Target, a bacterial Ig domain-containing protein: MARFPTLGPGDKVRDKHLPDRLTEESLDSSYAPVSRAAKNPDEIAVGAITRSANGAATGFSVVWDDGATGVFVGTESTTTPGAIDSYTVTHVLGGVTTTYTQPALTRNASGAVTARPAMTVS

Starting minibinder, 83 residues: DDEIRELAREAAEEILEGELRGYKVVHAFFWVPKLPGGIAELTVMVIAEKDGKKRAESRVLEIPKKRAEKYIDSQPYSIFKNQ

Predicted starting complex, target first:
Amino acid sequence: MARFPTLGPGDKVRDKHLPDRLTEESLDSSYAPVSRAAKNPDEIAVGAITRSANGAATGFSVVWDDGATGVFVGTESTTTPGAIDSYTVTHVLGGVTTTYTQPALTRNASGAVTARPAMTVS
Amino acid sequence: DDEIRELAREAAEEILEGELRGYKVVHAFFWVPKLPGGIAELTVMVIAEKDGKKRAESRVLEIPKKRAEKYIDSQPYSIFKNQ
Repeated sequence: MARFPTLGPGDKVRDKHLPDRLTEESLDSSYAPVSRAAKNPDEIAVGAITRSANGAATGFSVVWDDGATGVFVGTESTTTPGAIDSYTVTHVLGGVTTTYTQPALTRNASGAVTARPAMTVS
Repeated sequence: DDEIRELAREAAEEILEGELRGYKVVHAFFWVPKLPGGIAELTVMVIAEKDGKKRAESRVLEIPKKRAEKYIDSQPYSIFKNQ
């Protein structure tokens, strides 16, 4: 019996638990046809992952479910080693780039997130 | 699915019922950066759209590292496959 998760500011009590998809049946061999067999079904990162000295994943390429490509870039926390305080993820499809940004999280002295700024899209 | 994936799904659903209410999910994924000590962060991100406008929102949950070893510092995982 484990005490988790810890709710930070902006997190909400969950009142809906039901999965409404048939994803497990779609994991089969047909899920990754020849034209899309480049990655495992539920992983979105491809290739090498750039890591800080503390192991934080600060950069990697992604492939989205719609076939778009992109790049994740994360900025490691200066106060909580191994944590990522801000990041961007890009979605590039048909030459159009959308950037999703998490502005820097606020953390307490223990490293727990106490404020989560709204993400932005550009 | 396991306990971590269930937590990620619940967090994504809360976002879709809250900040992103009325938006249709486009992508959702989670990853687990580690923190000092015995704690990891389950980070959930949801991207959704309504009438061509896209938004994203996130959640951050602390979890024991031992419960999340499979996912710690790996890479992001899709929450809703084949969306």

The site combines hydrophobic residues on the target's strands, including F60, W64, F72, Y87, V89 and Y100, with loops that carry I44, M119, the acidic D42 and E43, and the basic R51, R107 and R116. The binder meets it mainly with three strands and a loop near its C-terminus.

All structures and outcomes here are computed rather than measured, so real binding may differ. Each mutant is compared with the reference, the best design up to that point.

## Mutant 1

What does E57R/N82V do to the starting design? Predicted binding is reduced. On the binder's third strand, E57 forms a salt bridge with target R116, whereas arginine only grazes target M119. V82, near the binder's end, gains contact with target D65. Placing a positive charge near R116 is the likelier cost.

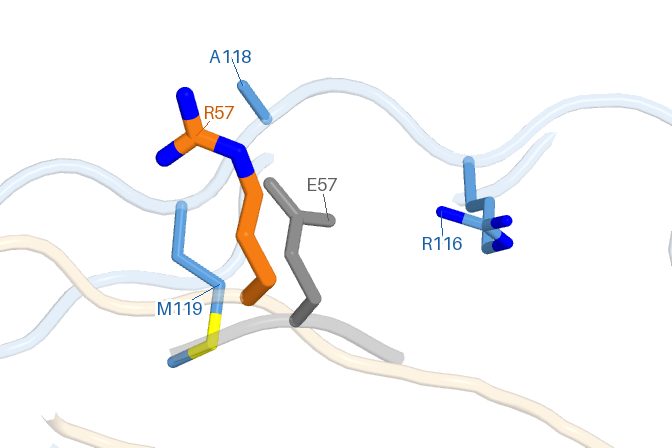
E57R with target R116, A118 and M119, showing the old side chain in gray, the new one in orange and target residues in blue. These views use one predicted model apiece and draw its polar contacts as dashes; the text goes by what most predictions agree on, which may be fewer bonds.

## Mutant 2

How does E17R/L35N fare? The modelled interface deteriorates. Position 17, in the binder's first helix, makes no lasting target contact with either side chain. L35 on the first strand rests against target A83, which asparagine hardly reaches, suggesting that a polar group suits this small nonpolar surface poorly.

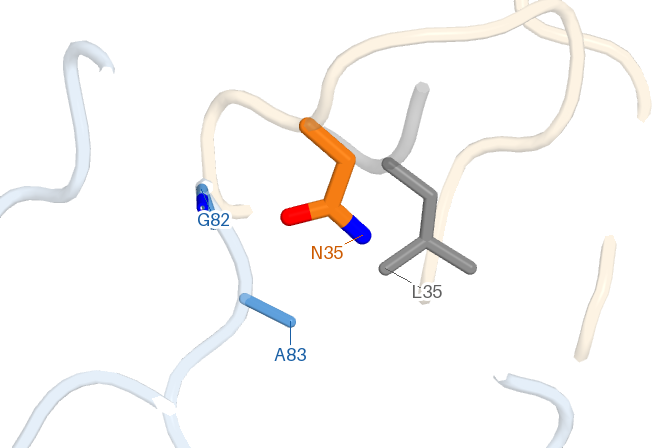
L35N beside target G82 and A83, with the old binder superimposed on the new pose.

## Mutant 3

What follows from M45Q/A56S? The pair is predicted to be strongly deleterious. In the reference, M45 on the second strand lies among target Y87, V89, Y100 and M119, and binder A56 on the third also meets M119. The mutant cannot be placed reliably, so its contacts are unknown. Both changes bring polar groups to a hydrophobic patch, where shedding their water is probably costly.

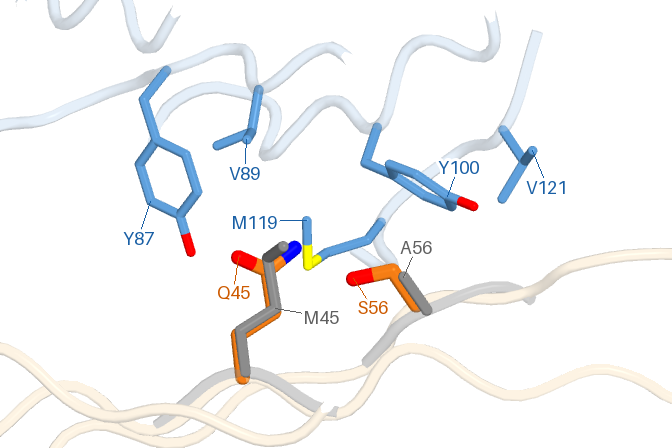
M45Q/A56S overlaid on the earlier pose, with target Y87, V89, Y100 and M119.

## Mutant 4

What is the effect of R5H/E13R/D73A? The modelled interaction gets weaker, and the binder adopts a different pose. In its first helix, R5 gives up a salt bridge with target D42, the histidine meets target A38, and R13 finds target Y31. Loop residue 73 loses its backbone hydrogen bond to target R51. The new contacts apparently do not make up for these losses.

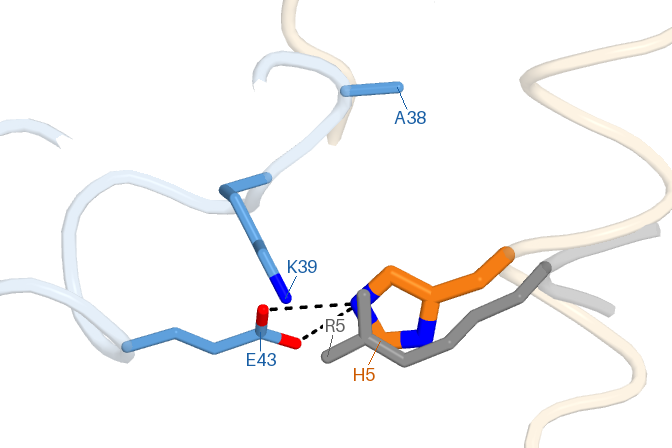
R5H near target A38, K39 and E43, with the old binder superimposed on the new pose.

## Mutant 5

How does the design respond to D73E/Q75G/P76M? Predicted binding is improved, and this mutant becomes the reference. All three changes lie in the C-terminal loop. E73 keeps the backbone hydrogen bond to target R51, while G75 largely withdraws from target E43 and A45. M76 retains backbone pairing and packing with target I44 and meets target F72 where proline met F60. A longer, flexible side chain may fill this hydrophobic spot better, and glycine may help the loop settle, but their shares cannot be separated.

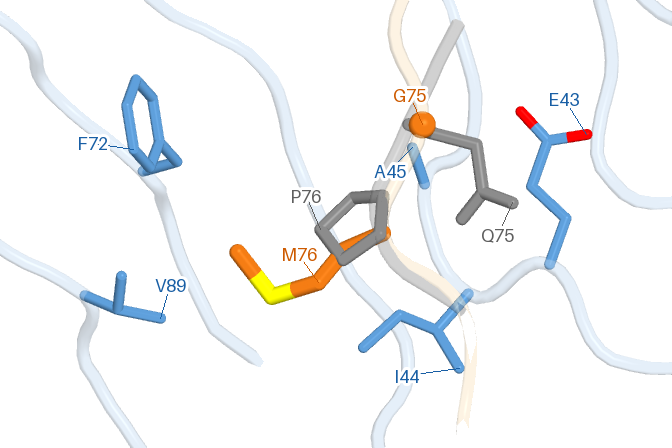
Q75G/P76M with target E43, I44, A45 and F72, the old binder overlaid on the new pose.

## Mutant 6

What happens with P33N/E57D? The modelled interface improves, and both changes are carried forward. N33 on the first strand brushes target A57, G82 and I84, where proline brushed only I84. D57 keeps the salt bridge to target R116 but leaves A118, and binder K34 loses target G55 as the pose shifts. These contacts do not explain the gain.

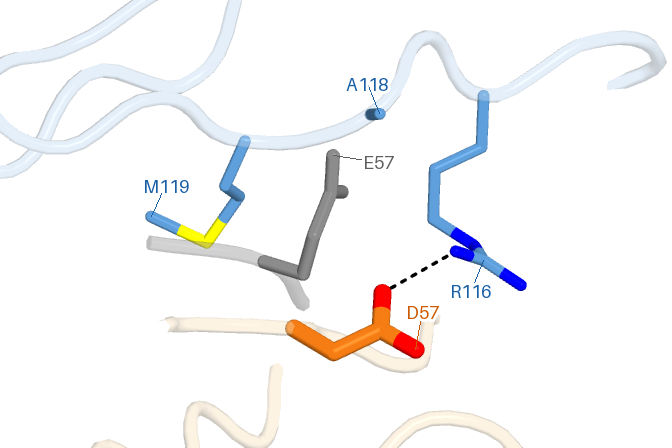
E57D beside target R116, A118 and M119.

## Mutant 7

Where does H27N/P36A/M76P lead? Predicted binding is sharply reduced. N27 on the first strand still meets target W64 but lacks histidine's hydrogen bond to target D65, and loop residue A36 loses target P81. P76 keeps the backbone pairing with target I44 but no longer reaches F72. Binder E73 and S74 also lose their hydrogen bonds to target R51 and E43. Several losses probably add up.

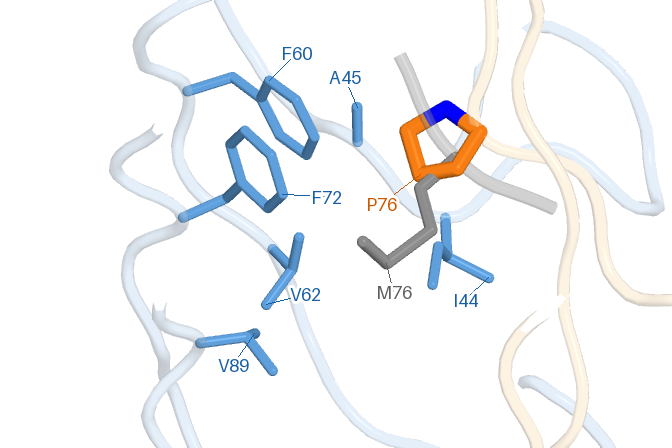
M76P among target I44, A45, F60 and F72.

## Mutant 8

What comes of E17V/I47M/E73V? The set is predicted to be neutral, so the reference stays. On the second strand, M47 covers target W64 and Y100 as isoleucine does. V73 preserves the hydrogen bond to target R51, consistent with a bond made through the backbone. Residue 17 trades target P19 for L7, the first helix gains target Y31, and binder Y77 leaves target D42, with no clear net effect.

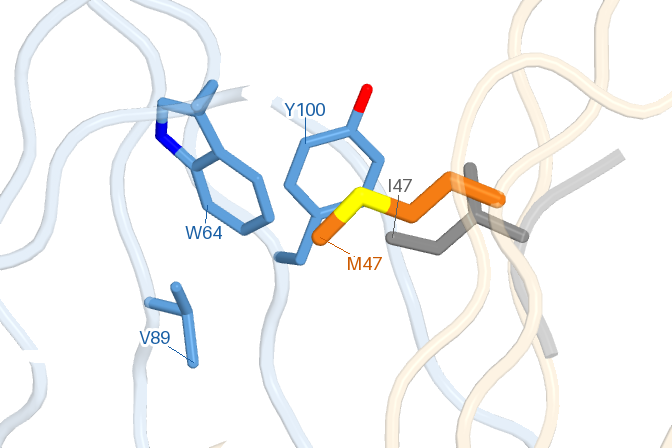
I47M with target W64, V89 and Y100.

## Mutant 9

How does N33Y/R67M/F80W compare with the reference? The modelled interaction gets weaker. Y33 lies against target A56, A57 and I84 and hydrogen bonds to the A57 backbone. M67 in the second helix only skims the target, and loop residue W80 has no stable partner there. As the pose shifts, binder P36 loses target P81 and binder I72 its bond to target R51, although other contacts form. The extra bulk may disturb the fit elsewhere.

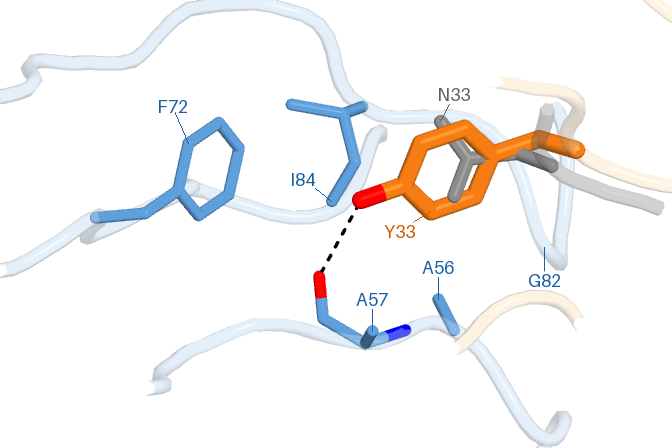
N33Y beside target A56, A57 and I84.

## Mutant 10

What does R55E/D57E/E62Q do? Predicted binding is essentially unchanged, and the changes are not kept. Along the third strand, residue 55 stays at the fringe of target V121, E57 retains the salt bridge to target R116, and Q62 exchanges contact with target A112 for a hydrogen bond to the G111 backbone. New links from E57 to target M119 and from binder E19 to R116 bring no net gain. Either acid seems acceptable at 57.

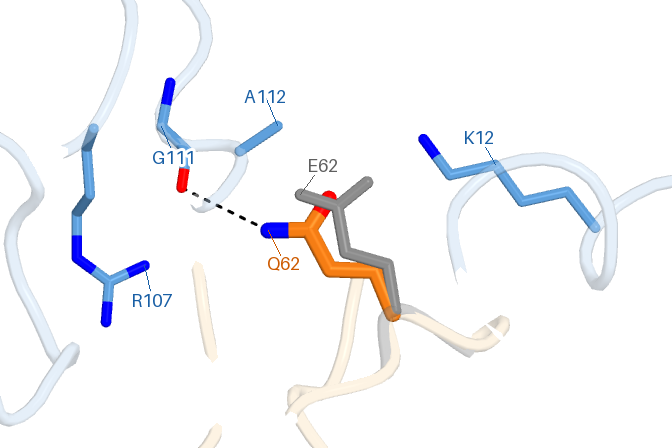
E62Q near target R107, G111 and A112, with the old binder superimposed on the new pose.

## Mutant 11

What is the result of A56M/E62M? The modelled interface deteriorates severely. M56 extends from target M119 to Y100, T120 and V121, and M62 meets target G111 as well as A112. However, the pose shifts, binder S58 and S74 lose hydrogen bonds to target Q102 and E43, and binder R59 leaves target R116. Added bulk may displace the third strand, so wider contact need not mean a better fit.

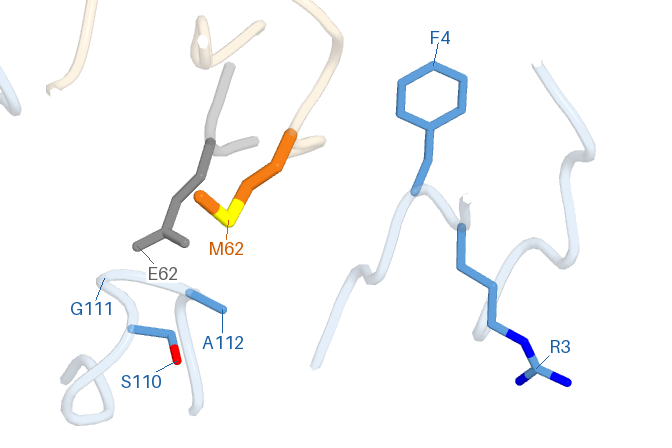
E62M with target S110, G111 and A112.

## Mutant 12

How does L35I/Y77M/S78H turn out? It is predicted to be beneficial and becomes the reference. I35 touches target T80 as well as A83, and M77 stays against target D42 and E43. In the same loop as M77, H78 keeps the backbone pairing with D42, adds packing against target D42 and I44, and hydrogen bonds to target D65. Together these gains plausibly outweigh the hydrogen bonds lost by binder H27, E73 and S74.

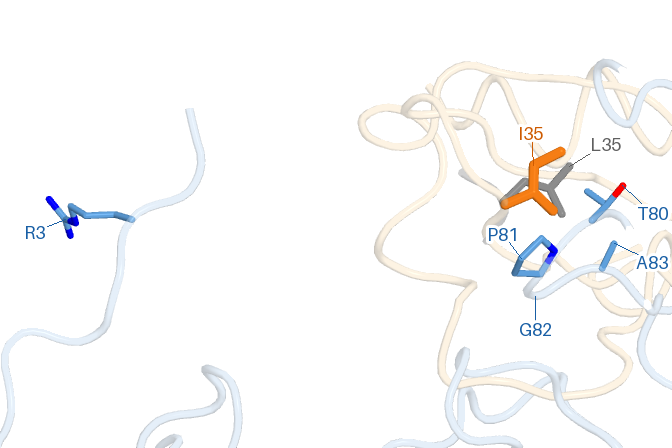
L35I beside target T80, P81, G82 and A83.

## Mutant 13

What about W31M/K50R? Predicted binding is reduced. Residue 50 on the second strand has no lasting target contact in either form. On the first strand, M31 meets target F72 and Y87 just as tryptophan does, so the partners alone do not explain the result. A broad, flat ring probably covers these aromatics better than a thin chain.

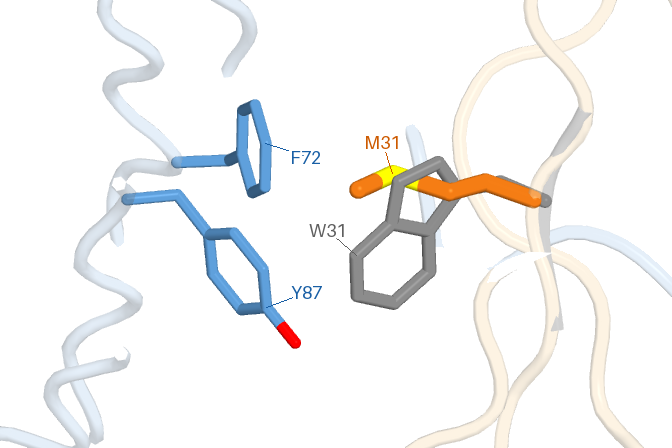
W31M with target F72 and Y87, the old binder overlaid on the new pose.

## Mutant 14

What effect does D1S/V26L/W31M have? The modelled interaction gets weaker. The binder's N-terminal residue stays free of the target, L26 on the first strand just reaches target D65, and M31 again meets target F72 and Y87. Binder H27 and E73 regain hydrogen bonds without rescuing the design. W31M is shared with the previous mutant, which makes it the likely cause.

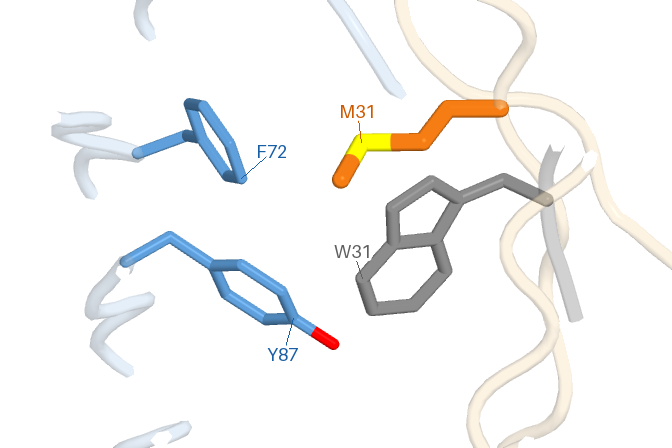
W31M against target F72 and Y87.

## Mutant 15

How does the interface respond to R5D/E41R/M77Y? The combination is predicted to be highly deleterious, and no dependable pose emerges. In the reference, R5 pairs with target D42, and E41 on the second strand with target R107. Reversing both charges would turn attraction into repulsion. That is a likelier explanation than Y77, which earlier references accommodate.

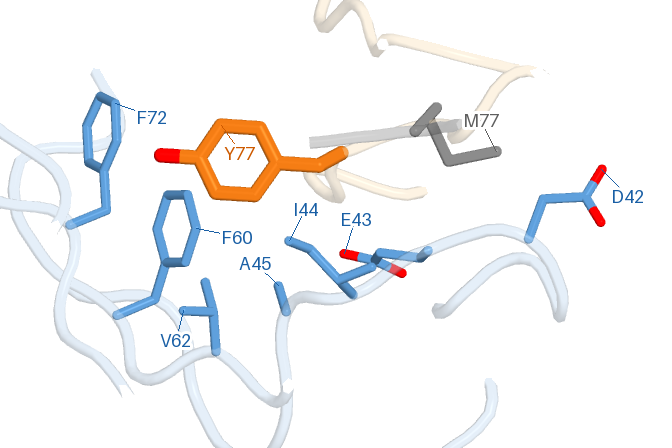
M77Y overlaid on the earlier pose, near target D42, E43 and I44.

## Mutant 16

What does W31P/M76F/M77Y bring? Predicted binding is greatly reduced. P31 loses target F72 and Y87 altogether, and proline, lacking a backbone NH, may also distort the strand. F76 keeps its pairing with target I44 while trading V89 for F72, and Y77 stays on target D42 and E43. A new salt bridge from binder K81 to D42 does not compensate. Position 31 is the main suspect, though it is not changed alone.

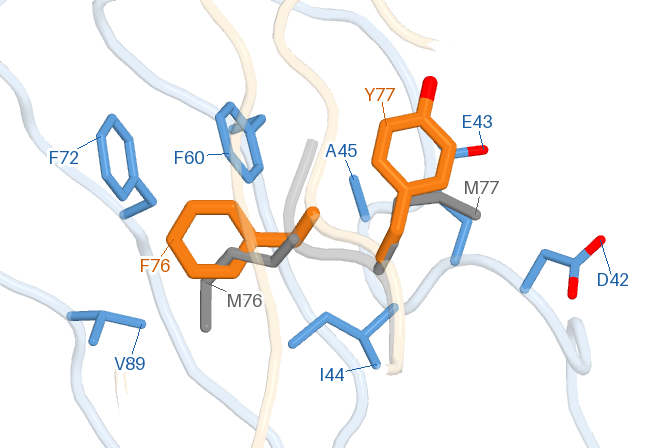
M76F/M77Y with target D42, E43, I44, F60 and F72, the old binder superimposed on the new pose.

## Mutant 17

How does E19S/S58L fare? The modelled interaction gets much weaker. Loop residue 19 loses only a glancing contact with target R116. On the third strand, L58 keeps the backbone hydrogen bond to R116 but cannot replace serine's bond to target Q102. The pose shifts and binder W31 loses target F72, suggesting that position 58 suits a small polar residue.

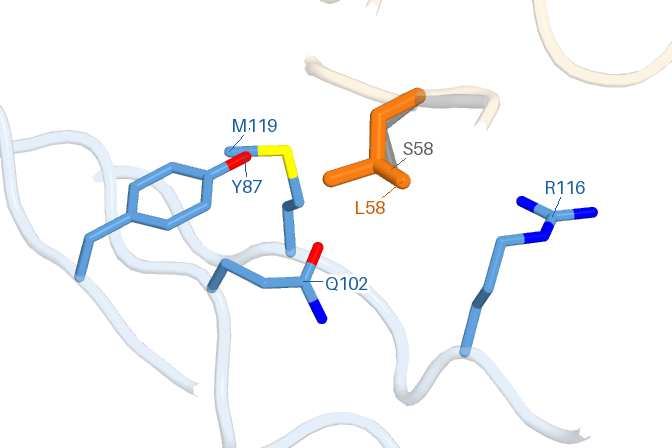
S58L among target Y87, Q102, R116 and M119, the old binder overlaid on the new pose.

## What the predictions favor

The best design is mutant 12, whose modelled interface is confidently placed and much improved over the start. It carries P33N/L35I/E57D/D73E/Q75G/P76M/Y77M/S78H.

Final sequence: DDEIRELAREAAEEILEGELRGYKVVHAFFWVNKIPGGIAELTVMVIAEKDGKKRADSRVLEIPKKRAEKYIESGMMHIFKNQ

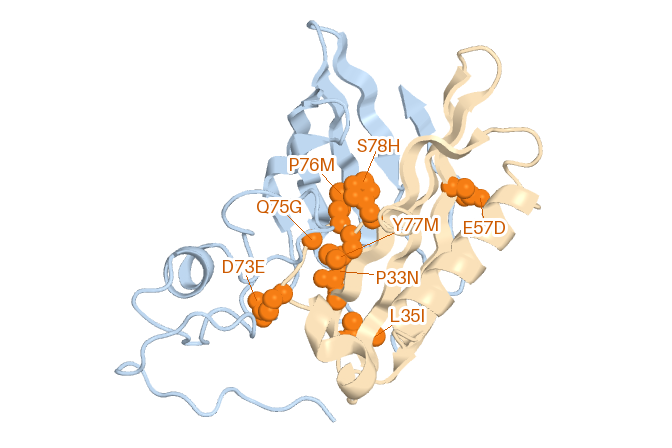
The final complex, with the target pale blue, the binder pale orange and side chains that differ from the start as orange spheres.

The predictions favor a hydrophobic face on the binder's strands: W31 against target F72 and Y87, F29 against I44 and W64, M45 against V89 and M119, and isoleucine or methionine at 47 against W64 and Y100. They also favor a branched nonpolar residue at 35 and alanine at 56. The C-terminal loop pairs its backbone with target D42 and I44, and does best with G75, M76 in the hydrophobic patch and H78 reaching target D65.

Around this core, the preferred polar partners are binder R5 for target D42, E41 for R107, an acid at 57 for R116, and S58 for Q102. Because the changes come in groups, each preference is an inference. The predictions argue against reversing those charges, making 45 and 56 polar, replacing W31 with methionine or proline, and crowding 56 or 58 with large side chains.